# Substitutions in a nanobody against a FeoA domain-containing protein

Target, the FeoA domain-containing protein of Thermodesulforhabdus norvegica: MLMKDDNPKCGLFYESRGGSTSGREEVIPLSETKPGDQVRLVRLDGGRLMCARLAHMGLYPGVQVTVVSGGRGAPVIVRKGHSTISIGRGMSRKILVQKLNPS

Starting nanobody (VHH), with both chains numbered sequentially: QVQLVESVGGLVQPGDSLRLSCAASGPTSNIKPMAWFRQVPGKEREFVSHIIGDRLILYADSVEGRFTISRDSAKRTVYLQMNTLAPEDTAAYYCAASSFFVLDPEEEELYDSWGQGTLVTVSS

All structures and binding effects were predicted rather than measured, and could be mistaken.

(1) Swapping in L110R was predicted to leave the nanobody a weaker binder than the reference, meaning the best design so far, here the starting sequence. Leu110, in the binder's CDR3 loop, had rested against Pro75, Ile87 and Gly88 of the target. The mutant could not be placed with confidence, so its contacts were unknown. A long, charged side chain was probably a poor match for this small nonpolar patch, and Leu110 was retained.

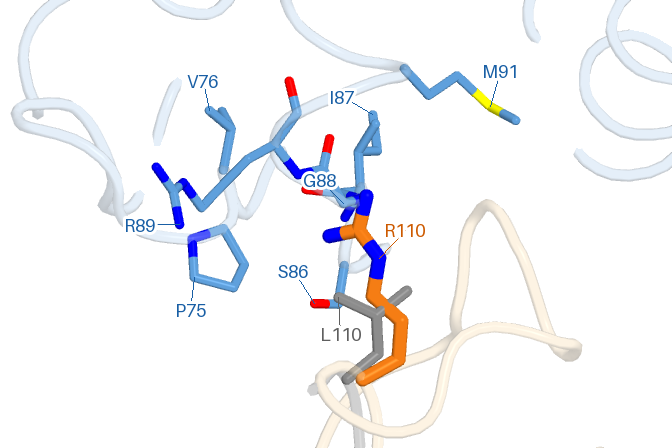
L110R overlaid on the reference pose near Pro75, Ile87 and Gly88, with the old side chain gray, the new one orange and target residues blue. Only one of the repeated predictions is pictured each time, with dashes for its possible hydrogen bonds; the description keeps to bonds found in a majority of the models.

(2) For the F101M mutant, the predicted strength of binding grew. Phe101 in CDR3 had lain against the target's helical Met57 and strand residue Ile85, while its backbone formed hydrogen bonds with the backbone of Thr84 and Ser86. Met101 kept all of these, so the contacts alone did not explain the gain. A flexible, unbranched side chain may have fitted between helix and strand more easily than a rigid ring. This mutant became the reference.

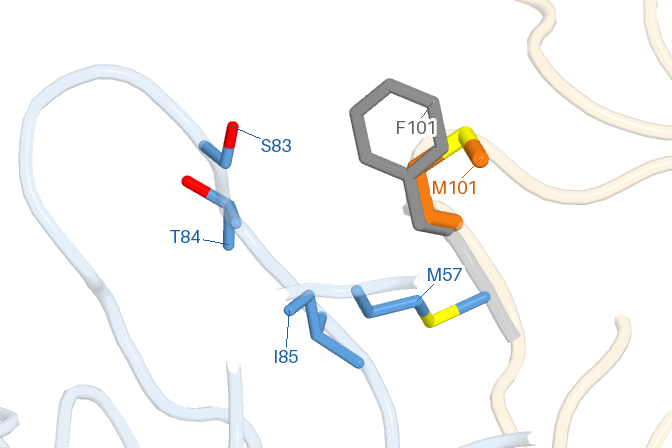
F101M with target residues Met57, Thr84 and Ile85.

(3) When the binder took on D104F, its modelled engagement with the target was essentially preserved. Asp104 in CDR3 had made a hydrogen bond to the backbone of the target's Gly88 and touched Met91. Phe104 gave up that bond and spread across Leu49, Met50, Arg53 and Met91. Elsewhere, the binder's Glu109 lost its packing against Arg89, as did Leu110 against Gly88. The new hydrophobic contact seemed only to offset these losses, and the substitution was not adopted.

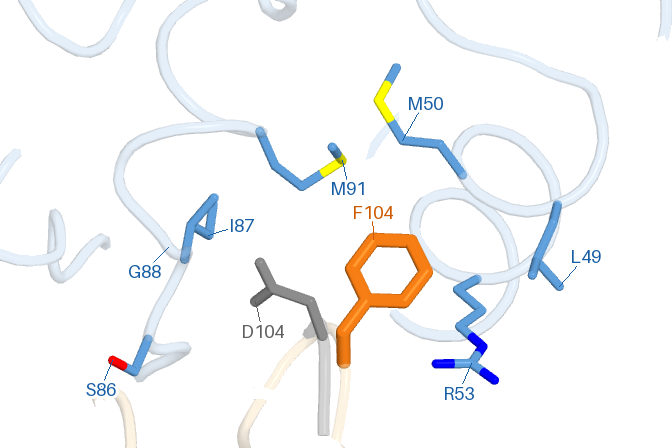
D104F with target residues Leu49, Met50, Arg53, Gly88 and Met91.

(4) With L56N, binding held steady in the model. Leu56 in CDR2 had only grazed His56 of the target, and the polar Asn56 made no persistent contact. So marginal an interaction evidently contributed little, and the reference was unchanged.

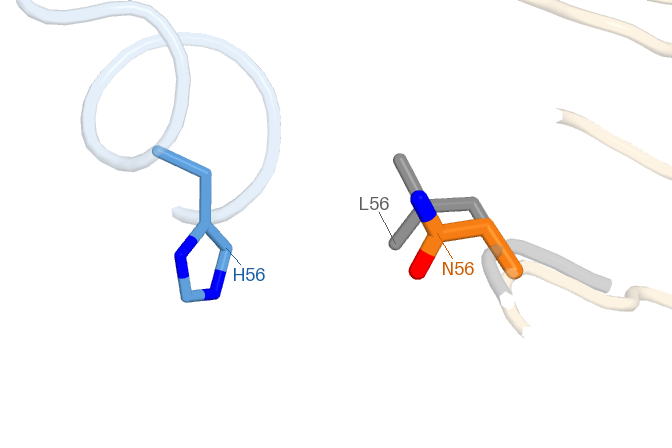
L56N in the binder with His56 of the target.

(5) The model suggested that L103V enhanced recognition of the target. Leu103 in CDR3 had sat among the target's Arg53, Leu54, Ile87 and Met91, with a main-chain hydrogen bond to Ser86. Val103 kept the bond and every partner except Ile87, with which the binder's Leu110 also lost contact. The gain therefore did not come from added contacts. Valine is smaller and favors an extended backbone, which may have suited a residue lying along the target's strand. The mutant, carrying F101M+L103V, became the reference.

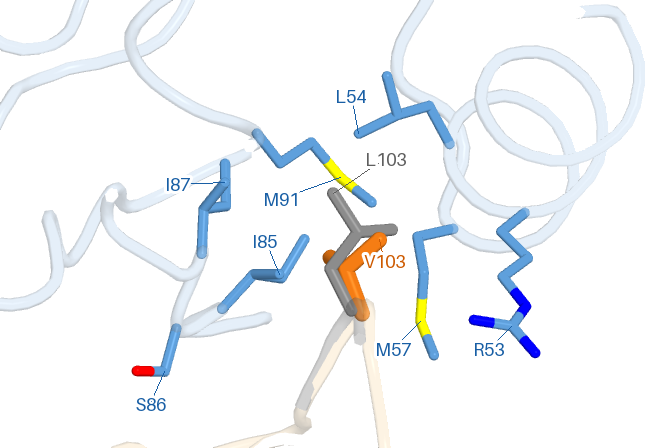
L103V with target residues Arg53, Leu54, Ser86, Ile87 and Met91.

(6) Introducing L58Y gave a weaker predicted binder. Leu58 in CDR2 had scarcely reached the target's Arg53, whereas Tyr58 lay against both Leu49 and Arg53. The binder also gained contacts from Leu56 to His56 and from Phe100 to Ser86, but its Met101 lost the backbone hydrogen bond with Thr84. The larger ring may have shifted the binder, trading part of the central strand pairing for less useful packing at the edge. Leu58 was kept.

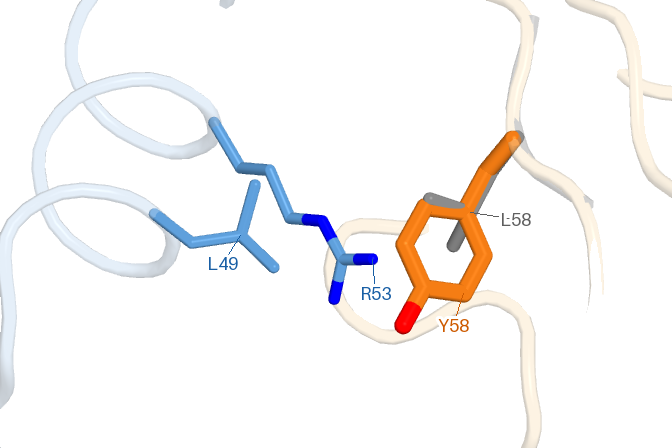
L58Y with target residues Leu49 and Arg53, the earlier binder overlaid on the new pose.

(7) For the E109D mutant, the computed strength of binding shrank. Glu109 in CDR3 had packed against the target's Pro75 and Arg89, and held Arg89 through both a salt bridge and a hydrogen bond to its backbone. Asp109 only brushed these two residues and made neither bond, although the binder's Phe100 picked up a contact with Ser86. Aspartate has the same charge but one methylene fewer, which suggested that reach mattered as well as charge. The substitution was discarded.

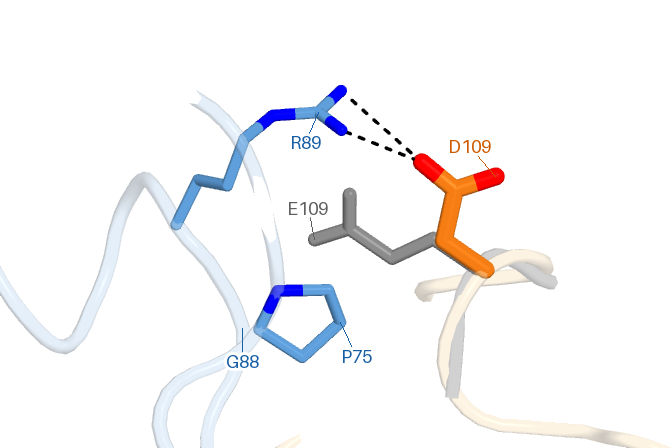
E109D with target residues Pro75, Gly88 and Arg89.

(8) With Y59R in the binder, predicted engagement with the target stayed about the same. Neither tyrosine nor arginine at this CDR2 position made a lasting contact, consistent with a site outside the interface. The reference kept Tyr59.

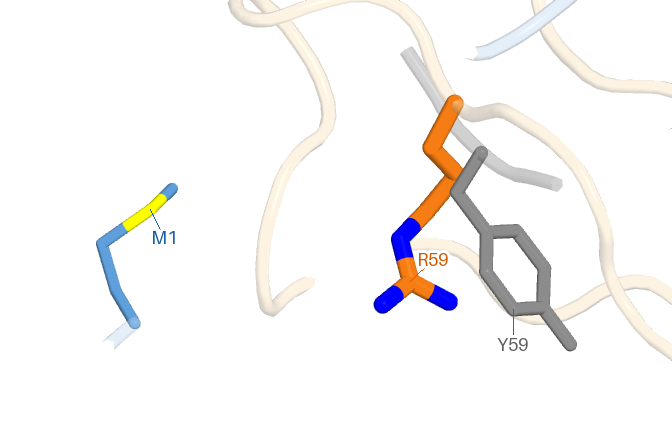
Y59R with Met1 of the target.

(9) When F100K was tested, modelled binding dropped sharply. Phe100 in CDR3 had covered Ile77 and Thr84 on the target's strands. Lys100 still touched Ile77 but exchanged Thr84 for Ser86, and the binder's Leu110 regained Ile87. These modest changes did not readily account for so large a loss. Plausibly, a flat ring had been replaced by a flexible chain whose positive charge found no partner. Lysine was not carried forward.

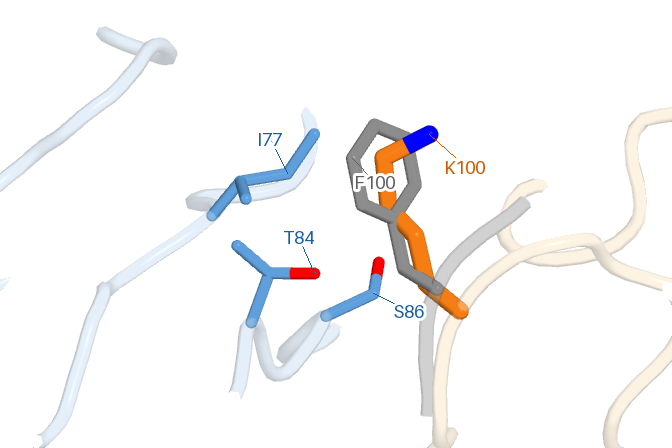
F100K with target residues Ile77, Thr84 and Ser86.

(10) The model suggested that E109W severely hindered recognition of the target. No reliable pose was obtained for comparison with the reference, in which the binder's Glu109 gripped the target's Arg89 beside Pro75. Tryptophan has no carboxylate to reproduce those bonds, and its bulk may have added to the penalty. Glu109 remained in place.

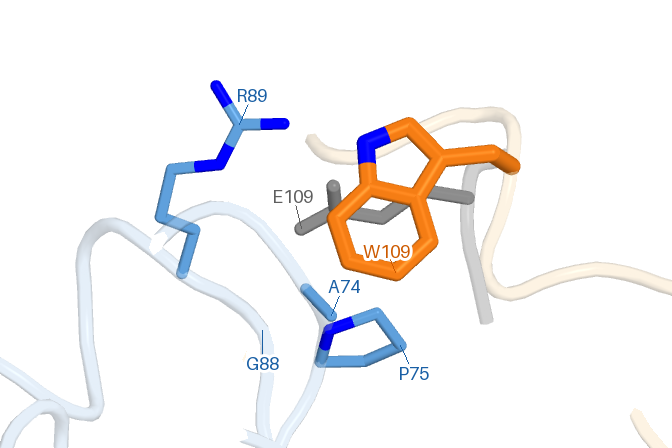
E109W with target residues Pro75, Gly88 and Arg89.

(11) Swapping in E106R was predicted to leave the nanobody a much weaker binder. Glu106 in CDR3 had formed a salt bridge with Arg53 on a target helix. The mutant's position on the target was uncertain, but reversing the charge would be expected to remove the bridge and bring two positive groups together. The reference was unchanged.

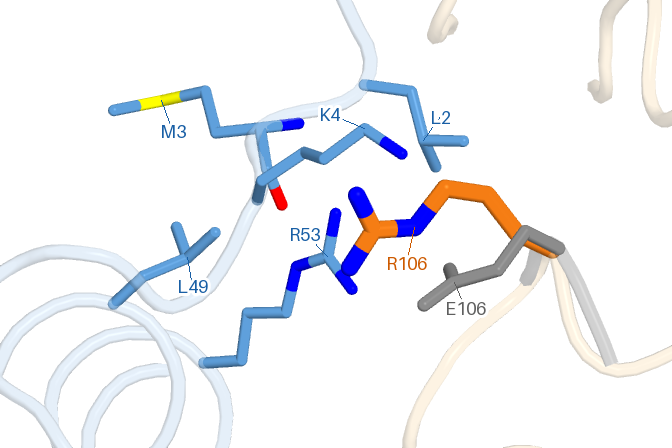
E106R overlaid on the reference pose near target residues Leu49 and Arg53.

(12) For the E109P mutant, the predicted strength of binding fell steeply. The model again offered no dependable arrangement of the complex. Proline could not supply the glutamate's bonds to the target's Arg89, and may also have distorted CDR3. Taken with the aspartate and tryptophan mutants, this pointed to a need for both negative charge and length, and Glu109 was kept.

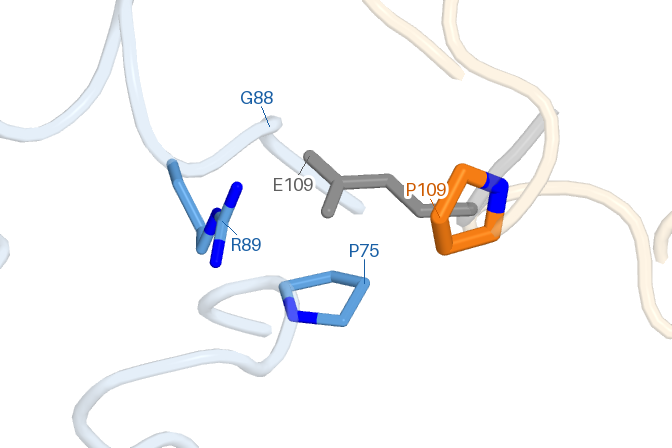
E109P with target residues Pro75, Gly88 and Arg89.

(13) When the binder took on F100H, its predicted engagement with the target was greatly enhanced. His100 maintained the phenylalanine's packing against the target's Ile77 and Thr84, extended it to Ile85, and added a hydrogen bond to Thr84. The binder's Leu110 meanwhile gained Ile87 and lost Gly88. Histidine apparently suited this partly polar surface by combining a flat ring, which lysine lacked, with a hydrogen-bonding group, which phenylalanine lacked. The mutant, now F100H+F101M+L103V, became the reference.

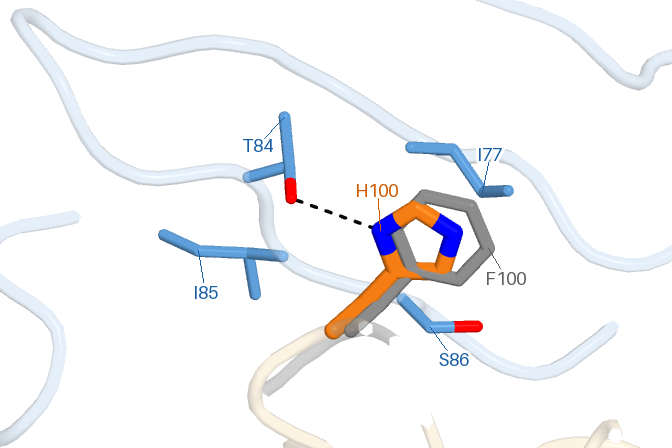
F100H with target residues Ile77, Thr84, Ile85 and Ser86.

(14) With L110Y, binding dropped markedly in the model. In the new reference, the binder's Leu110 nestled against Pro75, Ser86 and Ile87 of the target, but the mutant yielded no trustworthy pose. Tyrosine, like arginine, is larger and more polar than leucine, so the site probably preferred a compact aliphatic side chain. Leu110 stayed.

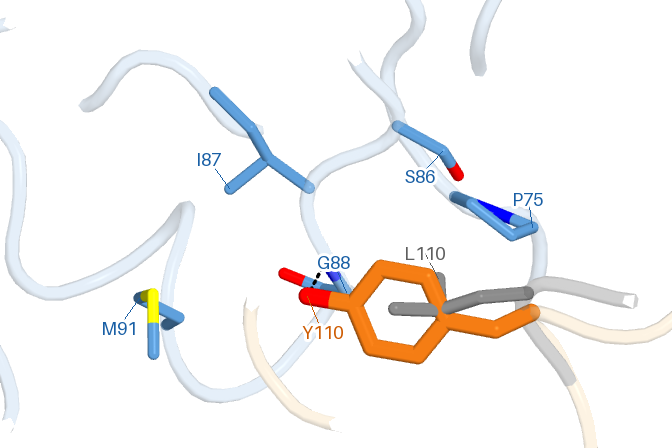
L110Y with target residues Pro75, Ser86 and Ile87.

(15) The model suggested that E106P strongly hindered recognition of the target. The salt bridge from the binder's Glu106 to the target's Arg53 disappeared, and Pro106 made no stable contact in its place. Proline may have constrained the loop, but the missing bridge offered an explanation shared with E106R, implying that the pairing mattered even without charge repulsion. The substitution was not kept.

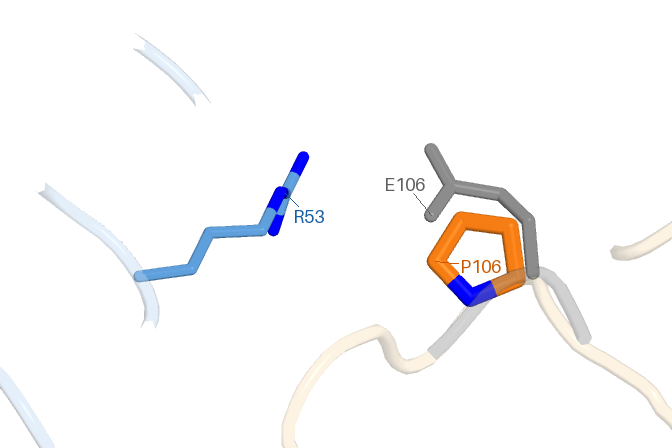
E106P with Arg53 of the target.

(16) Introducing M101I left the nanobody a weaker binder by prediction. Ile101 retained the methionine's contact with the target's Met57 and its backbone hydrogen bonds with Thr84 and Ser86, but both it and the neighboring His100 lost contact with Ile85. Since methionine had also outperformed phenylalanine, the site seemed to favor a long, pliable side chain over a branched or aromatic one. Met101 was retained.

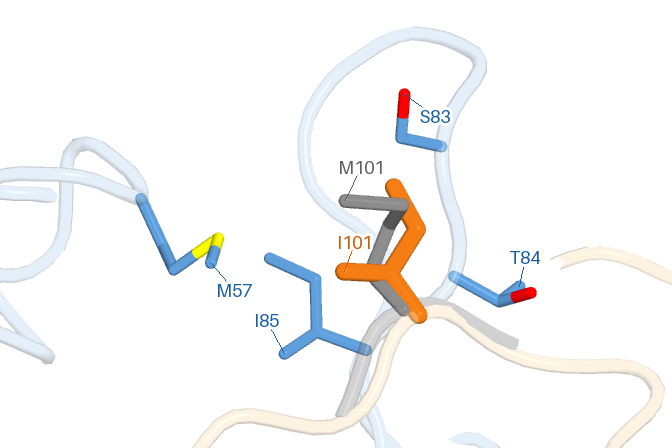
M101I with target residues Met57, Thr84 and Ile85.

The best design overall was F100H+F101M+L103V, which had a confidently modelled interface and was predicted to bind far better than the starting nanobody.

Final sequence: QVQLVESVGGLVQPGDSLRLSCAASGPTSNIKPMAWFRQVPGKEREFVSHIIGDRLILYADSVEGRFTISRDSAKRTVYLQMNTLAPEDTAAYYCAASSHMVVDPEEEELYDSWGQGTLVTVSS

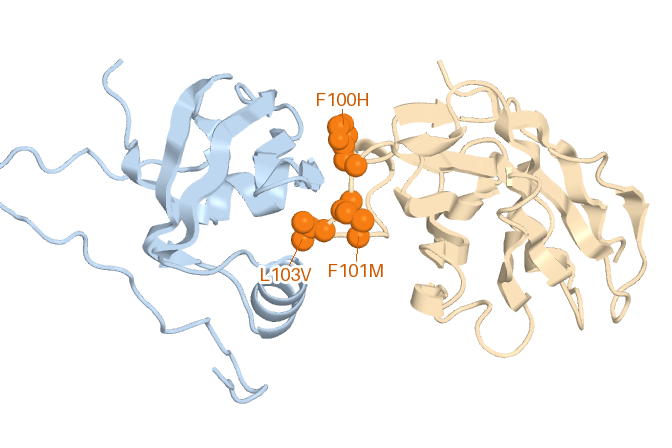
The final complex, with the target pale blue, the binder pale orange and the side chains that differ from the start as orange spheres.

For this target, the predictions favored an interface carried by CDR3, with the backbones of binder residues 101 and 103 paired to the target strand at Thr84 and Ser86. The preferred side chains were a hydrogen-bonding ring at 100 (histidine, against Ile77, Thr84 and Ile85), a flexible hydrophobe at 101 (methionine, against Met57 and Ile85), a small hydrophobe at 103 (valine, against Arg53, Leu54 and Met91) and leucine at 110 (against Pro75, Ser86 and Ile87). Two target arginines called for acidic partners: Glu106 for Arg53, and Glu109, with its full length, for Arg89. Asp104 also formed a salt bridge with Arg53 in the final model, although phenylalanine had been tolerated there in an earlier reference.

The predictions argued against removing either glutamate, placing a basic residue at 100, 106 or 110, enlarging Leu110, or using isoleucine at 101. In CDR2, the substitutions at 56 and 59 made little difference, and tyrosine at 58 was unfavorable. Added contact did not by itself improve predicted binding, and the favored substitutions all left the backbone pairing and both glutamates intact.